Nanobody mutations against a bacterial N-acetyltransferase family protein

Target sequence: MKNKVEIIEATSADFHAIAMIYNEFIALGTATMDETLKTADDIAGWCQKFHDREKLYVLKEEDTTIGWGIIKRYSDREGYRFACETAVYITASQVGKGYGTMMKKHLIASCKKLNYKHLIAKIFANNKGSIAYNLNLGYTIVGTQQQIGFKNDRWQDVVIMQYIID

Starting nanobody (VHH): QVQLVESGGGSVQAGGSLRLSCAASGVTSSIFIMGWFRQAPGKQREFVAAINLIGGSTYYADSVKGRFTITRDNAKNTMYLQMDSLKPEDTAVYYCNAAAQLSKTKAKIYWGQGTQVTVSS

Structure prediction before any mutation:
Amino acid sequence: MKNKVEIIEATSADFHAIAMIYNEFIALGTATMDETLKTADDIAGWCQKFHDREKLYVLKEEDTTIGWGIIKRYSDREGYRFACETAVYITASQVGKGYGTMMKKHLIASCKKLNYKHLIAKIFANNKGSIAYNLNLGYTIVGTQQQIGFKNDRWQDVVIMQYIID
Amino acid sequence: QVQLVESGGGSVQAGGSLRLSCAASGVTSSIFIMGWFRQAPGKQREFVAAINLIGGSTYYADSVKGRFTITRDNAKNTMYLQMDSLKPEDTAVYYCNAAAQLSKTKAKIYWGQGTQVTVSS
Repeated sequence: MKNKVEIIEATSADFHAIAMIYNEFIALGTATMDETLKTADDIAGWCQKFHDREKLYVLKEEDTTIGWGIIKRYSDREGYRFACETAVYITASQVGKGYGTMMKKHLIASCKKLNYKHLIAKIFANNKGSIAYNLNLGYTIVGTQQQIGFKNDRWQDVVIMQYIID
Repeated sequence: QVQLVESGGGSVQAGGSLRLSCAASGVTSSIFIMGWFRQAPGKQREFVAAINLIGGSTYYADSVKGRFTITRDNAKNTMYLQMDSLKPEDTAVYYCNAAAQLSKTKAKIYWGQGTQVTVSS
């Protein structure tokens, strides 16, 4: 029997779950340059600062939050108004089940409705799974930023990927 | 506050086994992930294994899959790393860590002091 899965805009009731999922990646030192664990108040702080074209979504299986996705404006400079960054985080126990692809498709559709034309993804170079599923969605590789980050006494390369909405 | 104390390190011949322990004390009910990292001389610290304490899911670095097993004794607030089929390249200082959600406004990562593992060829 397949469980009900849905993607909806986050409310304050979701902020603790979002923080807990993000903290999995922070604690493991993967998929994010953030080093400080987050709380529900930190997620609330993100949302308080949101522009009306910035969005936070949760992916729920039944009533359990198992992932989240975010759309952030690329820059406050007016010339960048059609560019955004997207990111997806799925709880590690639920990866490999297509949920990341499902959320990214939702973010792409949301970005179209919000009148973005250029979507950016920043992916740790060693995350071959994330790179592969973004390629399958129509993202292309812009390049690799060598030694752009430093985390856990390790230089980290980041692949920049883009998706151009026609 | 959370305190972590590693034990079980030592010297062993290649092909041997060791079991590391990480005992947690303090506000241990706030811990949601415990894990092991290691750092060999002249190398960067690297992830070894982790366990999510809510669902029991485990994660392993590719270099240790099939050889190392992480477990938790919830009653004793102790995490274990069973290291089998040890190789000289497993030689390192092994650190345990714990991520704790102390409140809706406070979360922190705690580290142990480290325990030496030496595998001779």

The site combined target helices (His16, Met20, Asn23, Glu24, Ala27, Leu28, Ala40, Asp41), loops (Leu37 to Thr39, Ala92, Ser93, Asp153) and strand residues (Arg154, Trp155). The nanobody met it with all three CDR loops and with framework residues Gln44 and Phe47. Numbering runs sequentially along each chain rather than following an antibody scheme. Every structure and every verdict on binding here came from computation, not experiment. Each candidate was built on, and compared with, the best design so far, called the working design.

1. Asn52Thr changed a CDR2 residue that only grazed target Glu24. The candidate was a poorer predicted binder. It could not be placed reliably on the target, and so faint an original contact did not explain why.

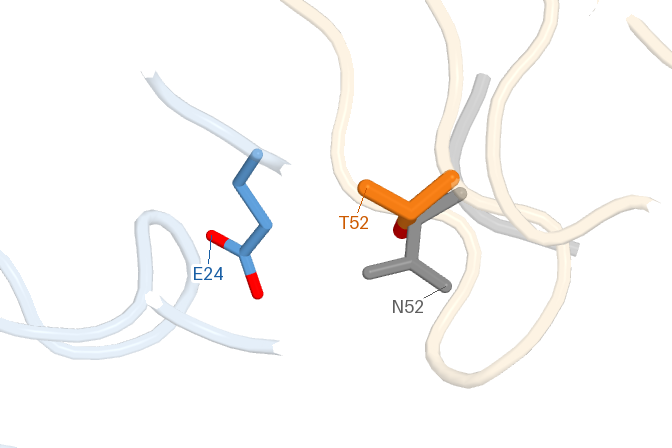
Asn52Thr beside target Glu24, with the old side chain gray, the new one orange and target residues blue. The close-ups each come from a single predicted structure, whose polar contacts are dashed; the text follows the consensus of the predictions, so the two can differ.

2. Tyr59Glu + Asn97Asp replaced a CDR2 ring resting on target Ala92 and a CDR3 residue with no steady target contact. Together they made a poorer predicted binder, and no dependable pose emerged. Losing the ring may have hurt, as may adding negative charge near a site that already held acidic residues, but the two mutations could not be separated.

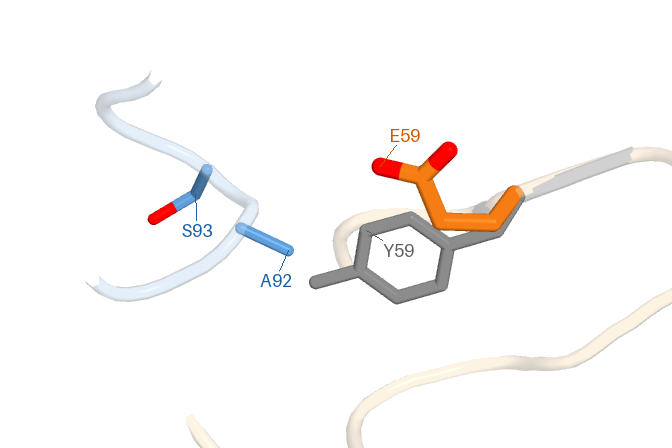
Tyr59Glu laid onto the earlier design's pose, near target Ala92 and Ser93.

3. In Ser57Thr + Gln101Met, the CDR2 serine had brushed target Ser93. The CDR3 glutamine had lain against target His16 and Met20 and hydrogen-bonded to Asn23 and the Lys38 backbone. This was a far better predicted binder and became the working design. Thr57 lightly touched target Ala92 and Ser93, while Met101 gave up both hydrogen bonds and only skimmed the glutamine's former partners and Thr39. Elsewhere, nanobody Gln39 and Gln44 gained hydrogen bonds to target Asp153 and the Trp155 backbone, respectively, and nanobody Ala99 settled against target Leu37. The benefit may have come from better seating of the whole nanobody, with neither mutation isolated as its cause.

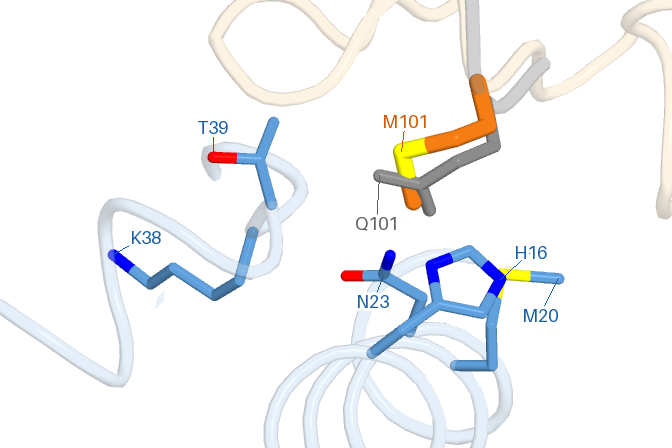
Gln101Met among target His16, Met20, Asn23, Lys38 and Thr39.

4. Ser103Arg + Ala107Pro altered CDR3, where the serine had just reached target Thr39 and the alanine had sat against Leu37. The result was a far poorer predicted binder. Arg103 found no steady partner, and Pro107 contacted target Leu37 and Thr39. Nanobody Tyr59 gained a hydrogen bond to target Glu24, but nanobody Lys104 lost its backbone hydrogen bond to target Thr39. Either the rigid proline or the long arginine could have disturbed the loop.

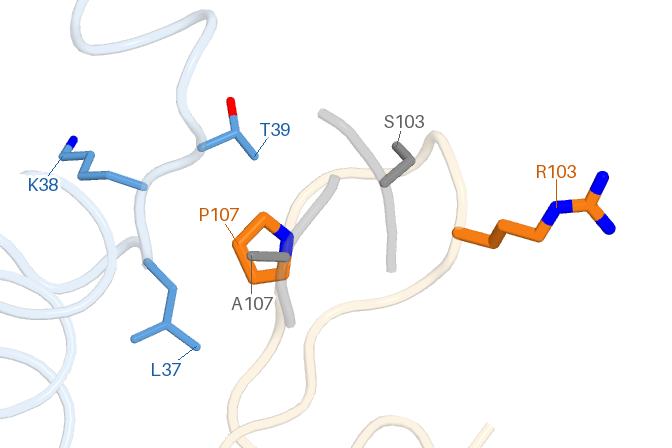
Ala107Pro and Ser103Arg with target Leu37, Lys38 and Thr39.

5. Ala99Gly + Met101Ala shortened the CDR3 alanine lying on target Leu37 and the methionine skimming target His16, Met20, Asn23, Lys38 and Thr39. A far poorer predicted binder resulted, and its placement was uncertain. Both mutations removed nonpolar surface, and glycine may also have loosened the loop.

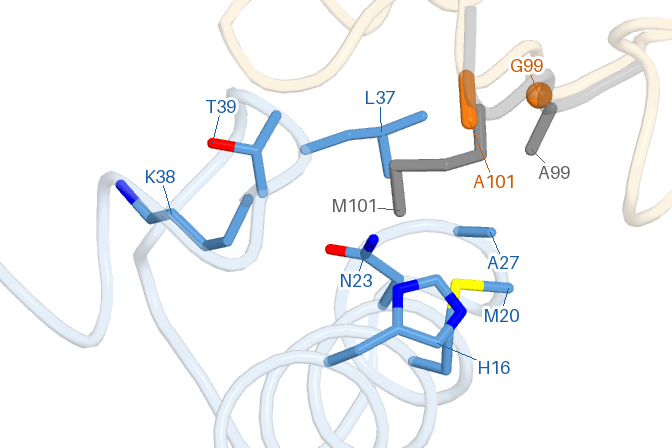
Met101Ala and Ala99Gly with target His16, Met20, Asn23, Ala27 and Leu37 to Thr39.

6. Phe32Tyr + Thr57Tyr changed the CDR1 ring nestled against target Met20, Asn23 and Leu37, along with the threonine at the edge of target Ala92 and Ser93. The candidate was a comparable predicted binder and was not kept. Tyr32 stayed against target Met20 and Asn23 and hydrogen-bonded to the latter, but left Leu37. Tyr57 met target Ala92 and Ser93 more fully, while nanobody Gln39 lost its bond to target Asp153. The gains and losses may have cancelled.

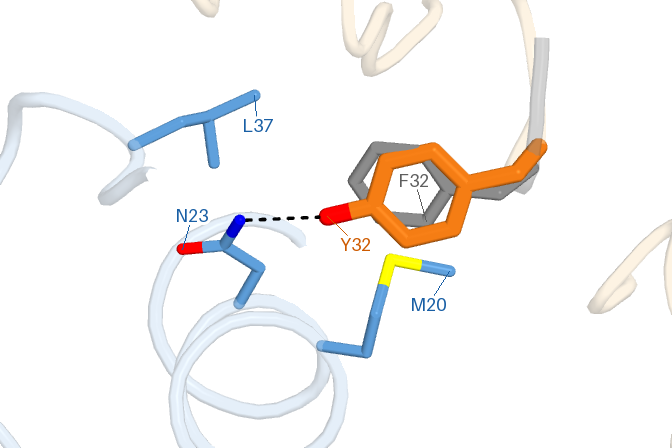
Phe32Tyr with target Met20, Asn23 and Leu37.

7. Phe32Trp, on its own, enlarged the same ring beside target Met20, Asn23 and Leu37. It gave a far poorer predicted binder. Trp32 kept the first two contacts but traded Leu37 for Glu24, from which nanobody Ile33 withdrew. Although nanobody Met101 closed on target Met20, the larger ring seemed to fit this design less well, perhaps by crowding its neighbor.

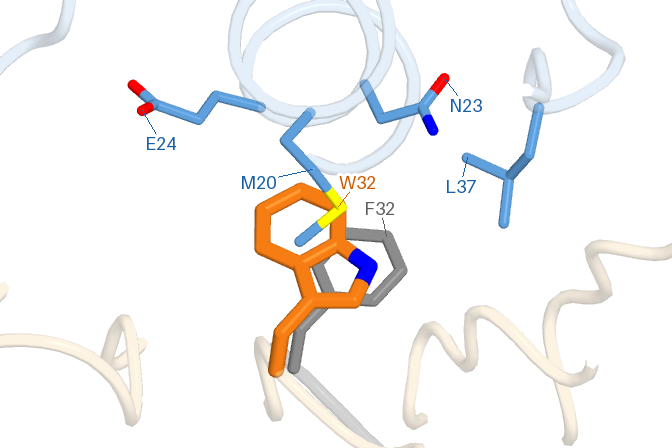
Phe32Trp with target Met20, Asn23, Glu24 and Leu37.

8. Thr105Ser removed a methyl group from a CDR3 residue that by now had only glancing contact with target Thr39 and Asp41. The candidate, a better predicted binder, became the working design. Ser105 sat firmly against target Asp41, probably because an unbranched polar side chain could approach the acidic residue more easily.

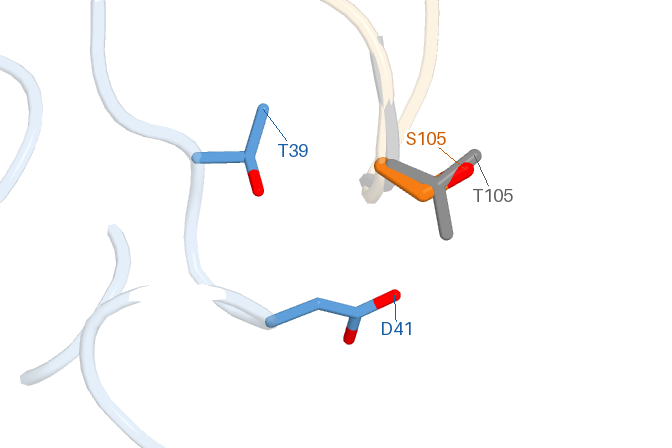
Thr105Ser beside target Thr39 and Asp41.

9. Phe32Trp + Asn97Met again enlarged the ring at target Met20, Asn23 and Leu37, and also replaced an asparagine now grazing target Ala27. As a predicted binder it was about level with the working design, which stayed. Trp32 again exchanged target Leu37 for Glu24, nanobody Met101 again closed on target Met20, and Met97 reached Ala27 only lightly. This time nanobody Ile33 did not lose its contact. Met97 or the inherited Ser105 may have offset the cost of tryptophan.

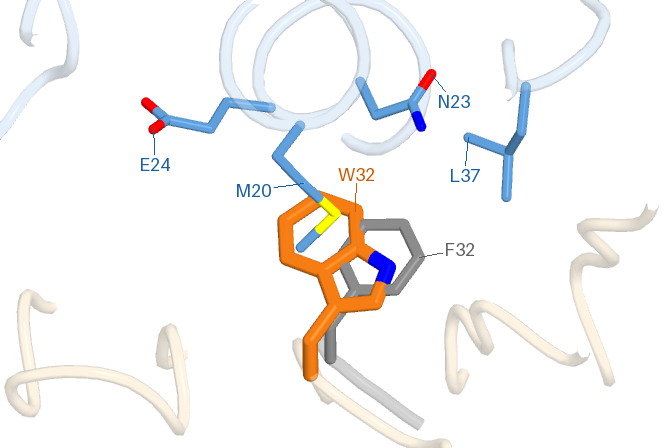
Phe32Trp with target Met20, Asn23, Glu24 and Leu37.

10. Tyr59Phe + Ser103Thr took the hydroxyl from a ring then resting on target Leu28 and Ala92, and added a methyl to the serine near target Thr39. The pair yielded a poorer predicted binder. Both new residues kept the same partners, so the contacts offered no explanation.

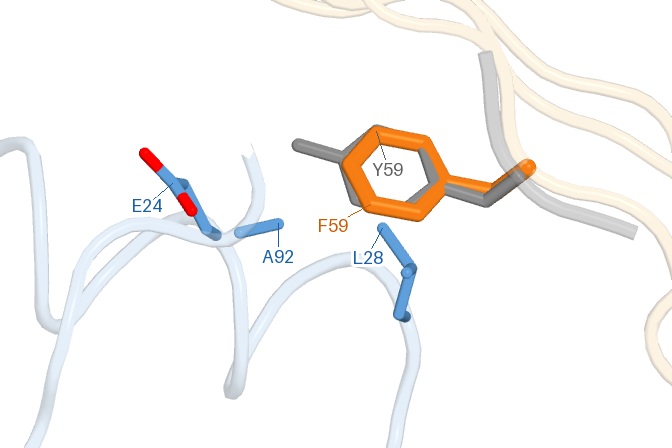
Tyr59Phe with target Glu24, Leu28 and Ala92.

11. Ile54Leu reshaped a CDR2 side chain at the fringe of target Met20. It was neither a better nor a poorer predicted binder and was set aside. Leucine made the same faint contact, suggesting that branching mattered little at this edge.

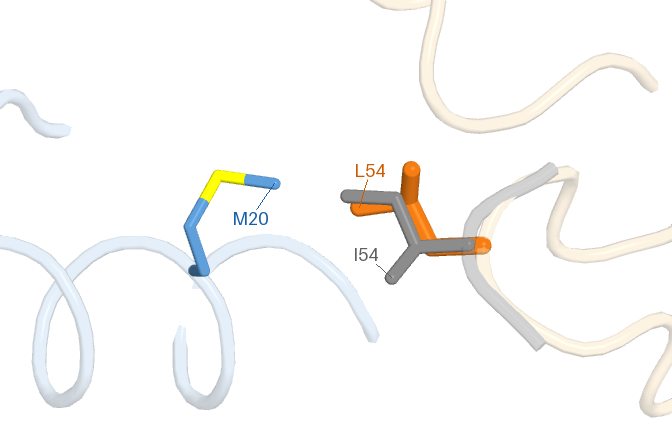
Ile54Leu near target Met20.

12. Gly55Thr + Asn97Met replaced a CDR2 glycine with no lasting target contact and the asparagine that brushed target Ala27. This made a better predicted binder, and both mutations entered the working design. Thr55 just reached target Ser93, Met97 pressed against Ala27, and nanobody Ile33 and Ala50 both gained contact with target Leu28. Fuller nonpolar cover of this helical patch was the likely advantage, though neither mutation was tested alone.

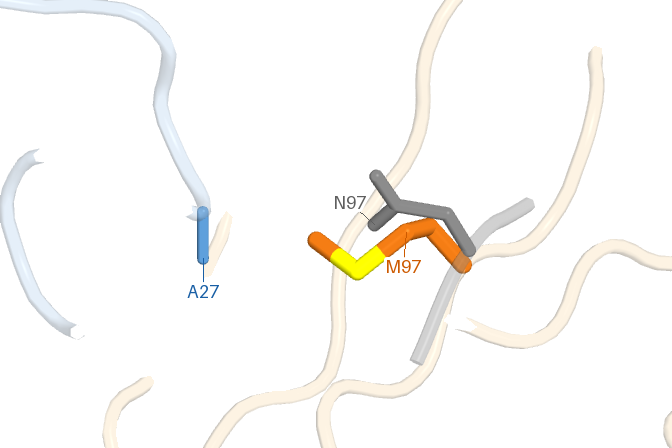
Asn97Met beside target Ala27.

13. Ile33His altered the CDR1 residue spanning target Glu24, Ala27 and Leu28. The candidate was a far poorer predicted binder. His33 retained target Ala27 and Leu28 but not Glu24, and nanobody Ala50 came away from Leu28. A flat, polar ring probably filled this largely nonpolar space less well than isoleucine.

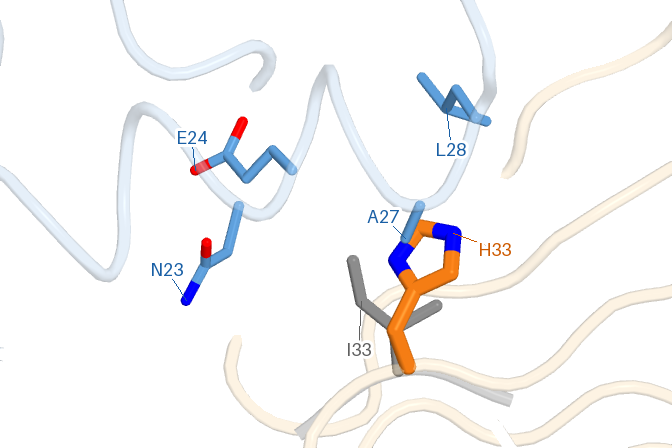
Ile33His with target Asn23, Glu24, Ala27 and Leu28.

14. Lys108His changed a CDR3 residue in marginal contact with target Leu37. An essentially equivalent predicted binder came of it, and the lysine stayed. His108 remained peripheral, which may explain the tolerance. A backbone hydrogen bond gained between nanobody Lys104 and target Ala40 brought no evident advantage.

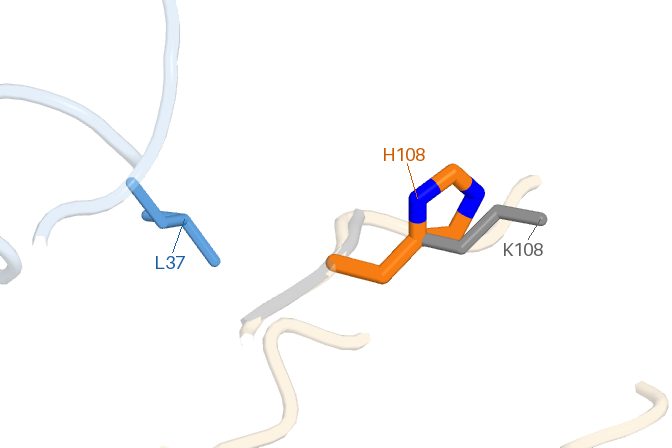
Lys108His near target Leu37.

15. Ala107Leu enlarged the small CDR3 residue seated on target Leu37. It proved a far poorer predicted binder and was dropped. Leu107 touched target Ile26, Ala27 and Leu37, but the whole pose shifted. Nanobody Phe32 left target Met20 and Asn23 for Ala27. Nanobody Gln44 bonded to the target Trp155 backbone and ceded its contact with Asp153 to nanobody Arg45. The extra bulk apparently found room only by displacing established contacts.

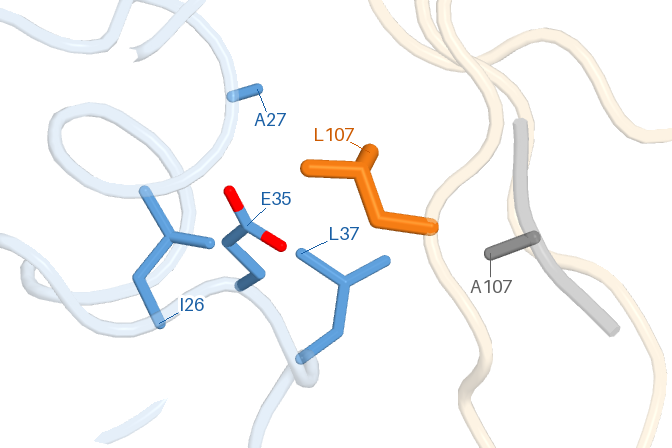
Ala107Leu, with the old binder laid onto the new pose, among target Ile26, Ala27, Glu35 and Leu37.

The best design overall was candidate 12, carrying Gly55Thr + Ser57Thr + Asn97Met + Gln101Met + Thr105Ser. It was a far better predicted binder than the starting nanobody, and its interface was modelled with confidence.

Final sequence: QVQLVESGGGSVQAGGSLRLSCAASGVTSSIFIMGWFRQAPGKQREFVAAINLITGTTYYADSVKGRFTITRDNAKNTMYLQMDSLKPEDTAVYYCMAAAMLSKSKAKIYWGQGTQVTVSS

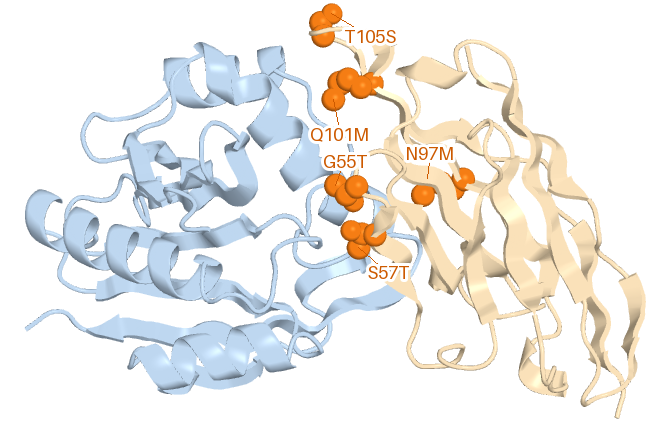
The final complex, with the target pale blue, the nanobody pale orange and side chains that differ from the start as orange spheres.

The predictions favored close nonpolar cover of two target patches. On the helical face, nanobody Phe32 lay against target Met20 and Asn23, while nanobody Ile33, Phe47, Ala50, Tyr59 and Met97 together covered target Glu24, Ala27 and Leu28. Target Leu37 was surrounded by nanobody Phe32, Ala99, Ala107 and Ile109. These patches appeared to suit phenylalanine at nanobody position 32, a branched aliphatic side chain at 33 and a small one at 107. The methionines at 97 and 101, the latter against target Thr39, arrived in favorable pairs, so their individual worth remained uncertain.

Polar contacts completed the modelled interface. The backbone of nanobody Lys104 hydrogen-bonded to target Thr39 and the Asp41 backbone, and nanobody position 105 favored a small serine against Asp41. Nanobody Gln44 lay against target Asp153 and Arg154 and bonded to the Asp153 backbone. Peripheral nanobody positions 54 and 108 tolerated the replacements tried.

The predictions disfavored leucine at nanobody position 107, histidine at 33, threonine at 52 and, as a lone mutation, tryptophan at 32. Evidence from pairs also advised caution in trimming 99 and 101, placing acids at 59 and 97, putting proline at 107, or replacing Tyr59 or Ser103. An added contact or hydrogen bond was not enough in itself, and the predictions favored side chains that filled the available space while leaving the surrounding contacts in place.